# An Antibody Fv Against a FeoA Domain-Containing Protein

The surface this antibody covers runs along the N-terminal stretch of its target, a FeoA domain-containing protein from Arsenicicoccus, and spreads onto nearby strands and short helical segments. It combines a small hydrophobic patch with several acidic side chains.

Target sequence: MPSLEDRVPLGSAPLRAPARVVEVVAAAAPRRRLAELGLRPGAVVQARSRTSGGGRVVAVDGSRIALDRATVSGLIVELADAELADVELTDVEGSAR

Starting heavy and light variable domains: VH: EVQLQESGPSLVKPSQTLSLTCSVTGDSITSEAWSWIRKFPGNKLEYMGYISKRGGTYYHPSLKSRISITRDTSKNQHYLQLSSVTTEDTATYYCANGSLEYWGEGTLVTVSA VL: DIVLTQSPATLSVTPGDSVSLSCRASQSIETLLHWYQQKSHESPRLLIKYAQFPESGIPSRFSGSGSGTDFTLSINSVETEDFGMYFCQQRFQKPYTFGGGTKLEIK

Computed backbone of the complex, before any changes:
Amino acid sequence: MPSLEDRVPLGSAPLRAPARVVEVVAAAAPRRRLAELGLRPGAVVQARSRTSGGGRVVAVDGSRIALDRATVSGLIVELADAELADVELTDVEGSAR
Amino acid sequence: EVQLQESGPSLVKPSQTLSLTCSVTGDSITSEAWSWIRKFPGNKLEYMGYISKRGGTYYHPSLKSRISITRDTSKNQHYLQLSSVTTEDTATYYCANGSLEYWGEGTLVTVSA
Amino acid sequence: DIVLTQSPATLSVTPGDSVSLSCRASQSIETLLHWYQQKSHESPRLLIKYAQFPESGIPSRFSGSGSGTDFTLSINSVETEDFGMYFCQQRFQKPYTFGGGTKLEIK
């Protein structure tokens, strides 16, 4: 498994691990649309759950966005420690809280 | 533009400590992880370890008892120390950033009695 | 440790040929596989990251594919400056490991 500060595609990041986007590898139009959703270098994100096609539901800017497999393969992130903001990323795990 | 340059002795005797310096220009050494890699005769590459942005270290398990990677943020340098060397440590030593996008020129270190 | 097996060990070609270099992992490494070129008397150069994404400035004749255990670096129409060593590396699991390399040489 990737360790703290390694760079990996978001599709390879552990679920519920905070990460910072370091690069968005996509064509210009998809890259711009991702940036409009808050998925740009510097953004704090977290993969929350898997989708059936190899994608991820991703928490960013207080929102949850379903991203397909191709997109999460090109979102390169650096895994981060607890210092990343975490409050907007805590509510989906269901029954416990 | 990030540039890395290794420096240190080219000849070290067995049982001594190999000490190398990597000087970094074009970026602060606290902005990324920094790695050491060596290439043995015969084109075998070994990832030796890194020092992270926050100063934590990782070392290859086979080297863990002999290796130290440190840094001096005021000089923008990071360092490799490898103790108790043998002829099997003869290699070209490279420093690189954590993602291995930028590499130094490499320095050949020969361990010989 | 994850072993990366590169084949062939040596590949002799004429400029203009298209070639494929293989890297096979001893267990799944997902897409955390990177390709490096090392020419004589030079440092390694990152070519392809995360199995499929060229590094900035890499000529378009280089491409990468694969996931899991089987990975390929393709060079479409080899040029004379492409001769040298090619290494794969995994950063899926520590210790990070390199393959043994493929030497691309002129026929």

Residues are numbered sequentially along each chain, without an antibody numbering scheme. All structures and binding outcomes here come from computed models of the complex, not from measurements.

In the starting design, light Tyr50 and Phe53 cover the patch around target Val8, Pro9, Val25 and Ile76. The heavy chain's CDR-H2 loop faces acidic residues, among them target Glu5 and Glu78. Each variant is made from, and compared with, the best design so far.

## The hydrophobic patch and its acidic border

Light Y50R with light F92L is predicted to bind far more weakly. Light Tyr50 lies against target Arg7, Val8, Pro9 and Ile76 and hydrogen-bonds to the Arg7 backbone, while light Phe92 makes a backbone-to-backbone hydrogen bond with target Met1. The variant cannot be placed reliably, so its new contacts are unknown. Leucine could in principle keep a backbone bond, which makes the charged arginine on a largely nonpolar patch the likelier problem.

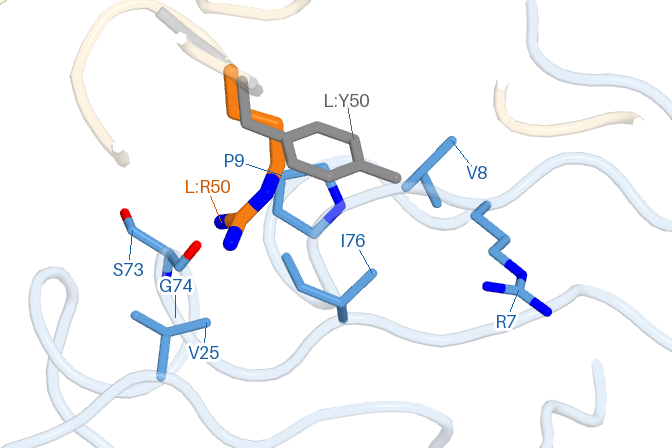
Light Y50R is overlaid on the earlier pose near target Arg7, Val8, Pro9 and Ile76, with the old side chain gray, the new one orange and target residues blue. The close-ups each come from a single predicted structure, whose polar contacts are dashed; the discussion ignores those that don't recur across predictions.

Heavy S52W with light L32N is also predicted to bind much more weakly. Heavy Ser52 hydrogen-bonds to target Glu5, and light Leu32 rests against target Val8. No dependable arrangement emerges for the variant. Tryptophan may be too bulky for the serine's place, or polar asparagine may be a poor neighbour for valine.

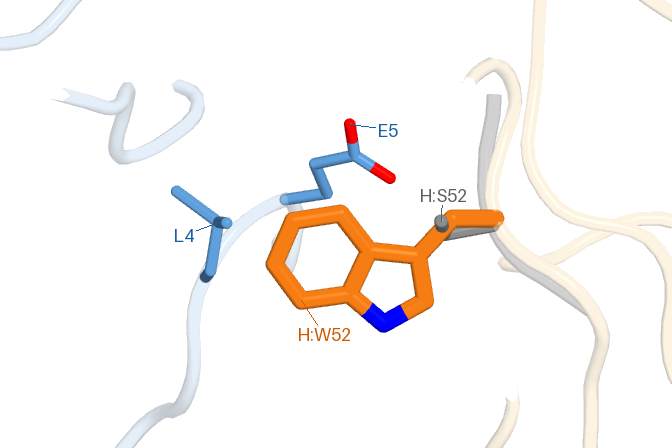
Heavy S52W is superimposed on the earlier pose beside target Leu4 and Glu5.

Pairing heavy K53L with light Y50F gives far weaker predicted binding and an uncertain pose. Heavy Lys53 lies along target Glu5, makes a backbone hydrogen bond to it, and forms a salt bridge with target Glu78. Leucine cannot supply that charge, and phenylalanine lacks the hydroxyl that light Tyr50 offers the target Arg7 backbone. This variant alone cannot separate the two losses.

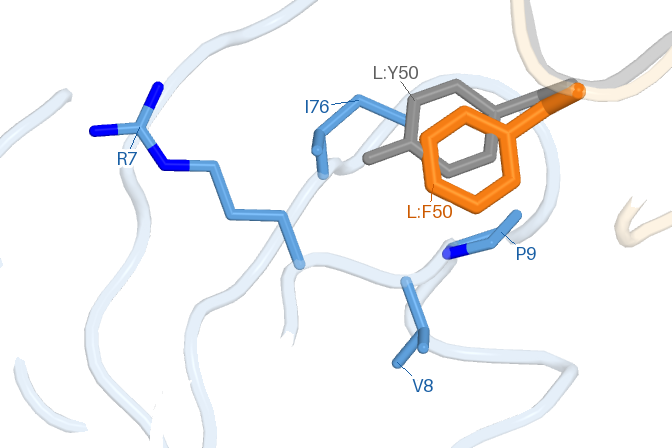
Light Y50F is laid onto the earlier pose among target Arg7, Val8, Pro9 and Ile76.

With light K49T and light Y50W, the antibody is predicted to bind far more weakly. Light Lys49, a framework residue, forms a salt bridge with target Glu23 that threonine cannot reproduce. Tryptophan keeps light position 50 aromatic, but its larger ring system may not fit the patch. Without a trustworthy model of the variant, both explanations remain inferences.

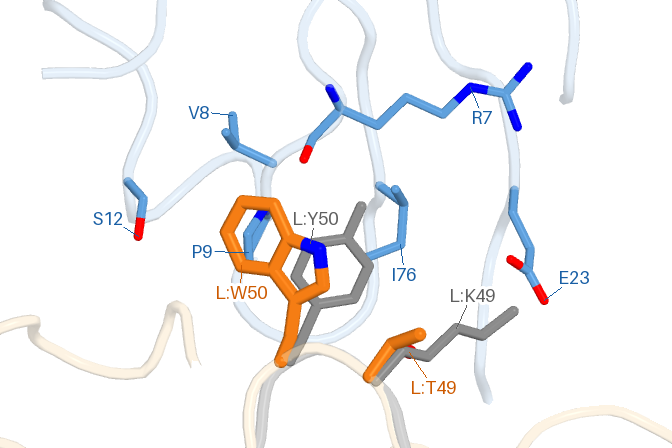
Light Y50W and K49T are overlaid on the earlier pose near target Arg7, Val8, Pro9, Glu23 and Ile76.

Heavy S52K with light E30S sharply weakens predicted binding. Both swaps replace hydrogen-bonding residues: heavy Ser52 bonds to target Glu5, and light Glu30 to target Ser12. A lysine near glutamate looks attractive, but complementary charges help only if the side chain fits, and serine may be too short to reach target Ser12. The variant's placement is too uncertain to settle the matter.

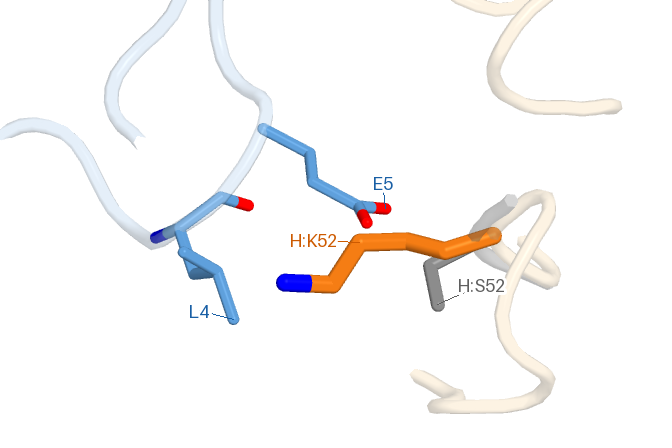
Heavy S52K is set on the earlier pose next to target Leu4 and Glu5.

Heavy E32Q with light Y50F is predicted to bind more tightly, and both swaps carry forward. Light Phe50 gives up the hydrogen bond but stays against target Arg7, Val8, Pro9 and Ile76. Heavy residue 32 only grazes target Arg7 before and after, while heavy Glu101 gains a salt bridge to that arginine. Neither swap can take sole credit. The tyrosine hydroxyl does appear dispensable, which points to heavy K53L as the likelier liability in the earlier pairing.

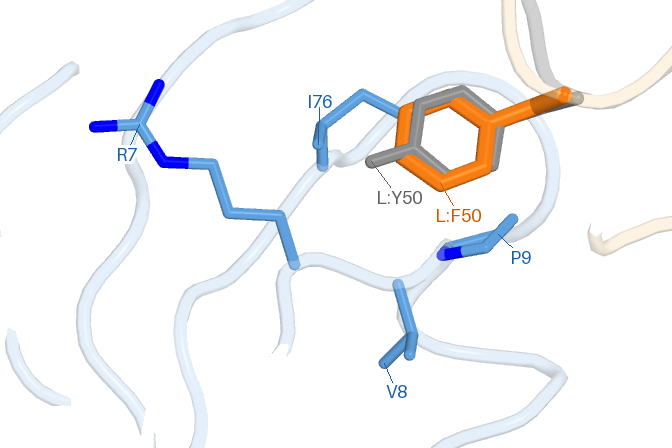
Light Y50F is shown with target Arg7, Val8, Pro9 and Ile76.

## CDR-H2 and the light-chain loops

The variant carrying heavy R54S and light E30N is predicted to bind much more weakly. In the best design so far, heavy Arg54 merely brushes target Glu5 and Asp81, and light Glu30 hydrogen-bonds to target Ser12. These modest contacts do not readily explain so large a drop, and the new ones are unresolved. Removing positive charge near an acidic surface may contribute.

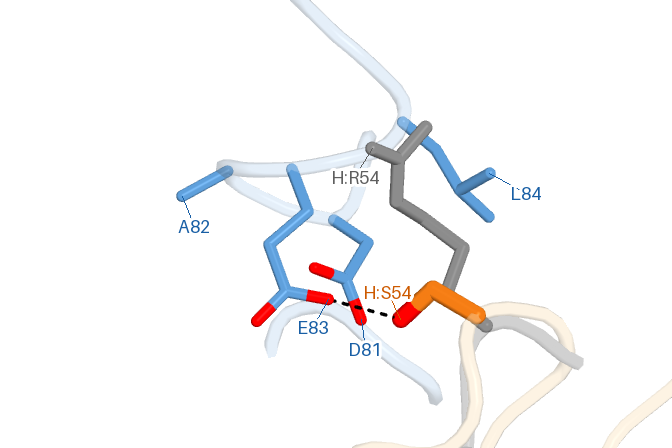
Heavy R54S appears beside target Asp81, Ala82, Glu83 and Leu84.

Heavy K53P with light L32V makes predicted binding far weaker, leaving no reliable pose. Proline removes the charge that heavy Lys53 pairs with target Glu78 and may distort the loop. Valine, shorter than light Leu32, may fall short of target Val8 and Pro9, both of which the leucine touches.

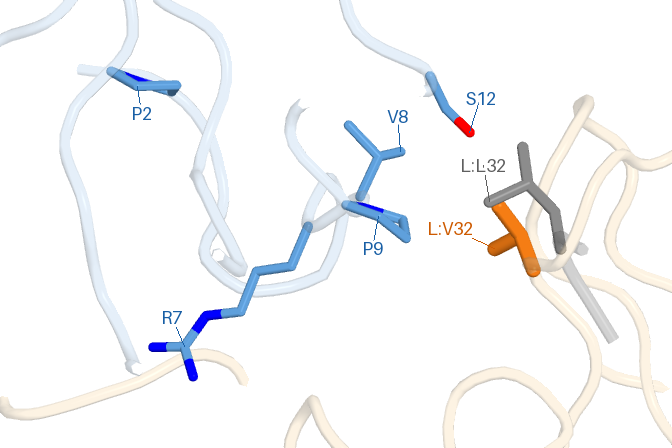
Light L32V is drawn with target Pro2, Arg7, Val8, Pro9 and Ser12.

Light K94Y, made alone, is predicted to bind far more weakly. Light Lys94 hydrogen-bonds to target Ser3, whereas the tyrosine's contacts cannot be assigned with confidence. Here the loss belongs to a single swap. A rigid, neutral ring probably substitutes poorly for a flexible, positive side chain near target Ser3 and Asp6.

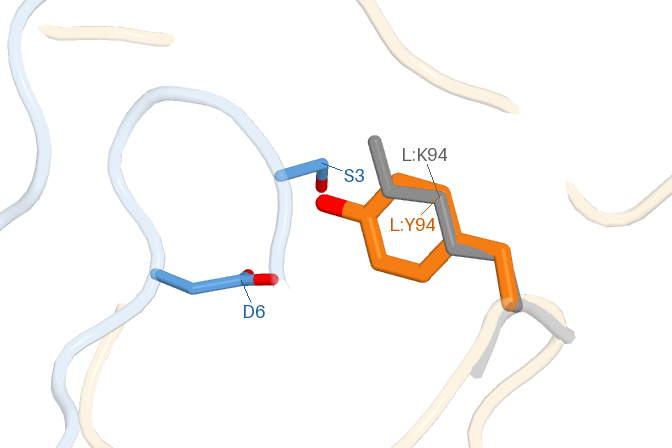
Light K94Y is superimposed on the earlier pose near target Ser3 and Asp6.

Combining light F50L and light F53S greatly weakens predicted binding. Light Phe50 covers target Arg7, Val8, Pro9 and Ile76, and light Phe53 extends that cover across target Val25, Ser73 and Gly74. The variant has no well-defined placement, plausibly because smaller side chains cannot replace two broad rings.

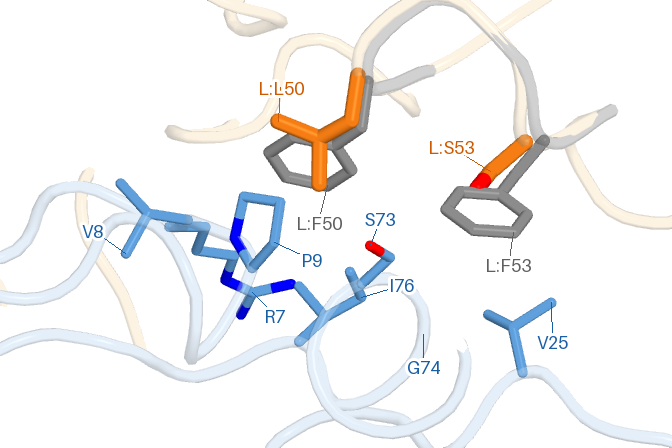
Light F50L and F53S are laid onto the earlier pose over target Val8, Pro9, Val25, Ser73, Gly74 and Ile76.

Heavy S52I, made alone, is predicted to bind more tightly and joins the best design so far. The serine's hydrogen bond to target Glu5 gives way to packing against target Leu4 and Glu5, and heavy Glu101 loses its salt bridge to target Arg7. Nonpolar contact apparently outweighs these losses, since even glutamate has methylene groups to lean on. Tryptophan and lysine may fit here less well, although each came with a second swap.

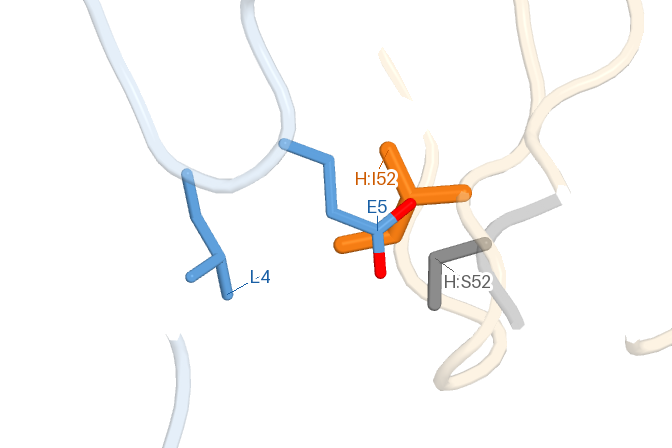
Heavy S52I is shown against target Leu4 and Glu5.

Light F50Y with light Q52S is predicted to bind much more weakly. Light Phe50 sits on the patch around target Val8 and Pro9, while light Gln52 only skims target Ser73. The variant yields no dependable pose, and the old contacts do not explain the size of the loss, particularly as tyrosine fits in the starting design.

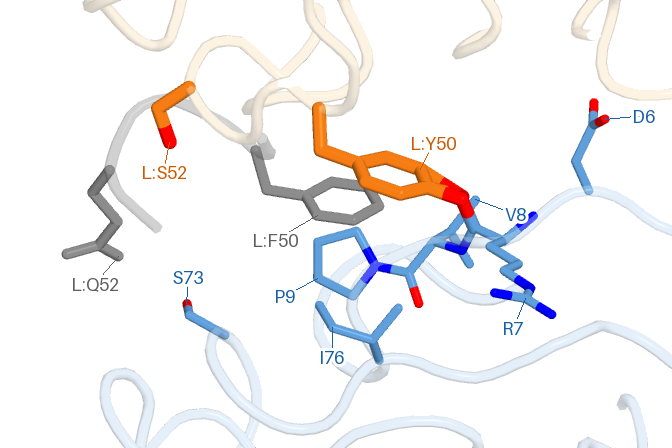
Light F50Y and Q52S appear with target Asp6, Arg7, Val8, Pro9, Ser73 and Ile76.

Heavy K53R with light E30D leaves predicted binding about the same, so neither swap is kept. Heavy Arg53 preserves the lysine's contacts with target Glu5 and Glu78 and adds a salt bridge to Glu5, and heavy Glu101 again pairs with target Arg7. However, the shorter light Asp30 loses the hydrogen bond to target Ser12, and heavy Ile52 loses its packing against target Leu4. The gains and losses seem to cancel.

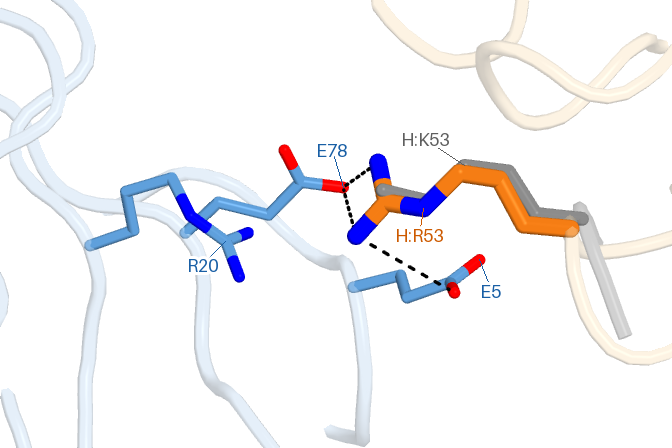
Heavy K53R is drawn with target Glu5, Arg20 and Glu78.

## The CDR3 loops and the CDR-L2 rings

Heavy E101Y with light R91S is predicted to bind far more tightly, and both swaps are retained. Heavy Glu101 has only a glancing contact with target Arg7, and its replacement has no persistent target contact. Light residue 91 has none before or after. The gains appear elsewhere: heavy Arg54 makes a backbone hydrogen bond to target Glu5, and light Lys94 forms a salt bridge with target Asp6. The effect is probably indirect, perhaps letting neighbouring loops settle, and cannot be assigned to either swap.

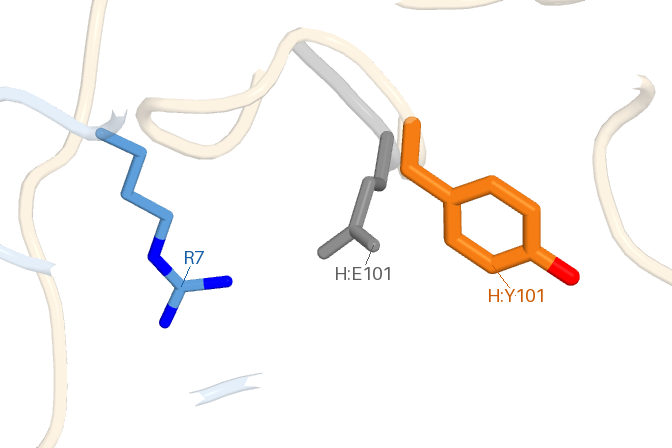
Heavy E101Y is shown with target Arg7.

With light F50L and light F53H, predicted binding is far weaker and the pose is uncertain. The two phenylalanines still span the patch from target Val8 to Val25. Histidine keeps a ring at light position 53, though a smaller, more polar one. Because light F50L recurs from the earlier pairing with F53S, leucine alone could account for both losses.

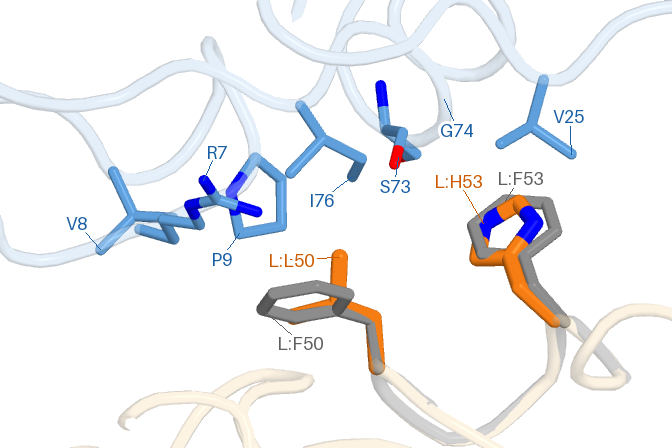
Light F50L and F53H are overlaid on the earlier pose near target Val8, Pro9, Val25, Ser73, Gly74 and Ile76.

Light Q93H with light Y96H is predicted to bind more tightly, and this variant becomes the best design so far. Light His93 grazes target Met1, where glutamine has no lasting contact, while light His96 gives up the tyrosine's hydrogen bond to target Asp6. Elsewhere, light Phe92 gains packing and a backbone hydrogen bond with target Met1, and heavy Tyr102 comes against target Arg97. Closer contact with both ends of the target may outweigh the lost bond.

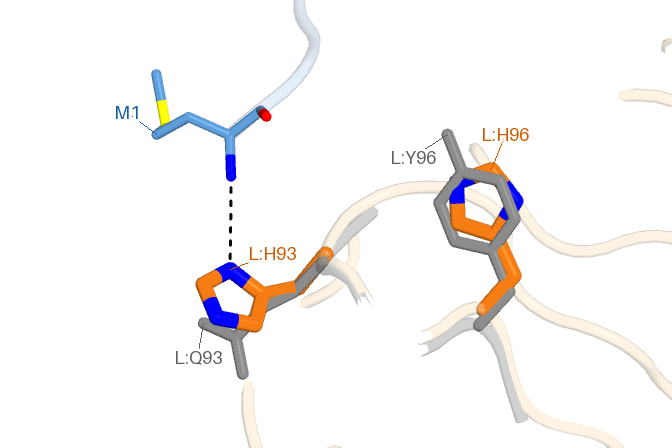
Light Y96H and Q93H appear with target Met1, the old binder laid onto the new pose.

Heavy Y102D with light F53T is predicted to bind much more weakly. The swaps remove the heavy-chain ring that meets target Arg97 and the light-chain ring that covers target Val25, Ser73 and Gly74. Aspartate could in principle pair with arginine, but no reliable model supports that here. Lost aromatic packing at either site is a plausible cause.

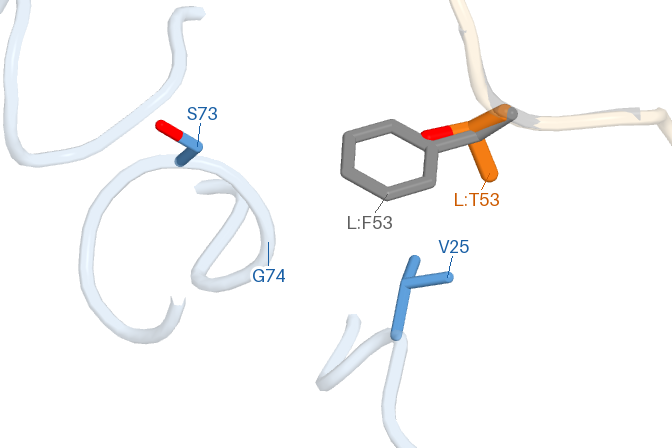
Light F53T is set on the earlier pose beside target Val25, Ser73 and Gly74.

## The whole interface

The best design overall carries heavy E32Q, S52I and E101Y with light Y50F, R91S, Q93H and Y96H. It is predicted to bind far more tightly than the starting design, and its interface is modelled with confidence.

Final sequences: VH: EVQLQESGPSLVKPSQTLSLTCSVTGDSITSQAWSWIRKFPGNKLEYMGYIIKRGGTYYHPSLKSRISITRDTSKNQHYLQLSSVTTEDTATYYCANGSLYYWGEGTLVTVSA VL: DIVLTQSPATLSVTPGDSVSLSCRASQSIETLLHWYQQKSHESPRLLIKFAQFPESGIPSRFSGSGSGTDFTLSINSVETEDFGMYFCQQSFHKPHTFGGGTKLEIK

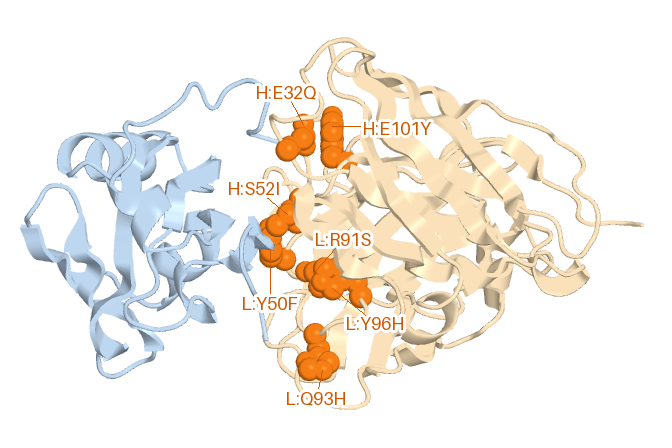
The final complex shows the target in pale blue and the binder in pale orange, with side chains that differ from the start as orange spheres.

On the target's hydrophobic patch, the predictions favor phenylalanines at light positions 50 and 53, supported by light Leu32 against target Val8 and Pro9. They also favor a branched nonpolar residue, isoleucine, at heavy position 52 against target Leu4 and Glu5.

Around these contacts, the favored design answers acidic residues with positive ones: heavy Lys53 pairs with target Glu78, heavy Arg54 with target Asp81, light Lys49 with target Glu23, and light Lys94 with target Asp6. Arginine appears acceptable at heavy position 53, and light Glu30 has the length to hydrogen-bond to target Ser12. At the target's termini, light Phe92 covers target Met1 and Pro2, while heavy Tyr101 and Tyr102 lie against target Arg97, whose backbone hydrogen-bonds with heavy Asn97 and Ser99.

The predictions disfavor tyrosine at light position 94. Less certainly, because the swaps come in pairs, they disfavor removing the other interface charges, shrinking light Leu32 or making it polar, and replacing the light-chain rings on the patch with smaller, charged or bulkier side chains.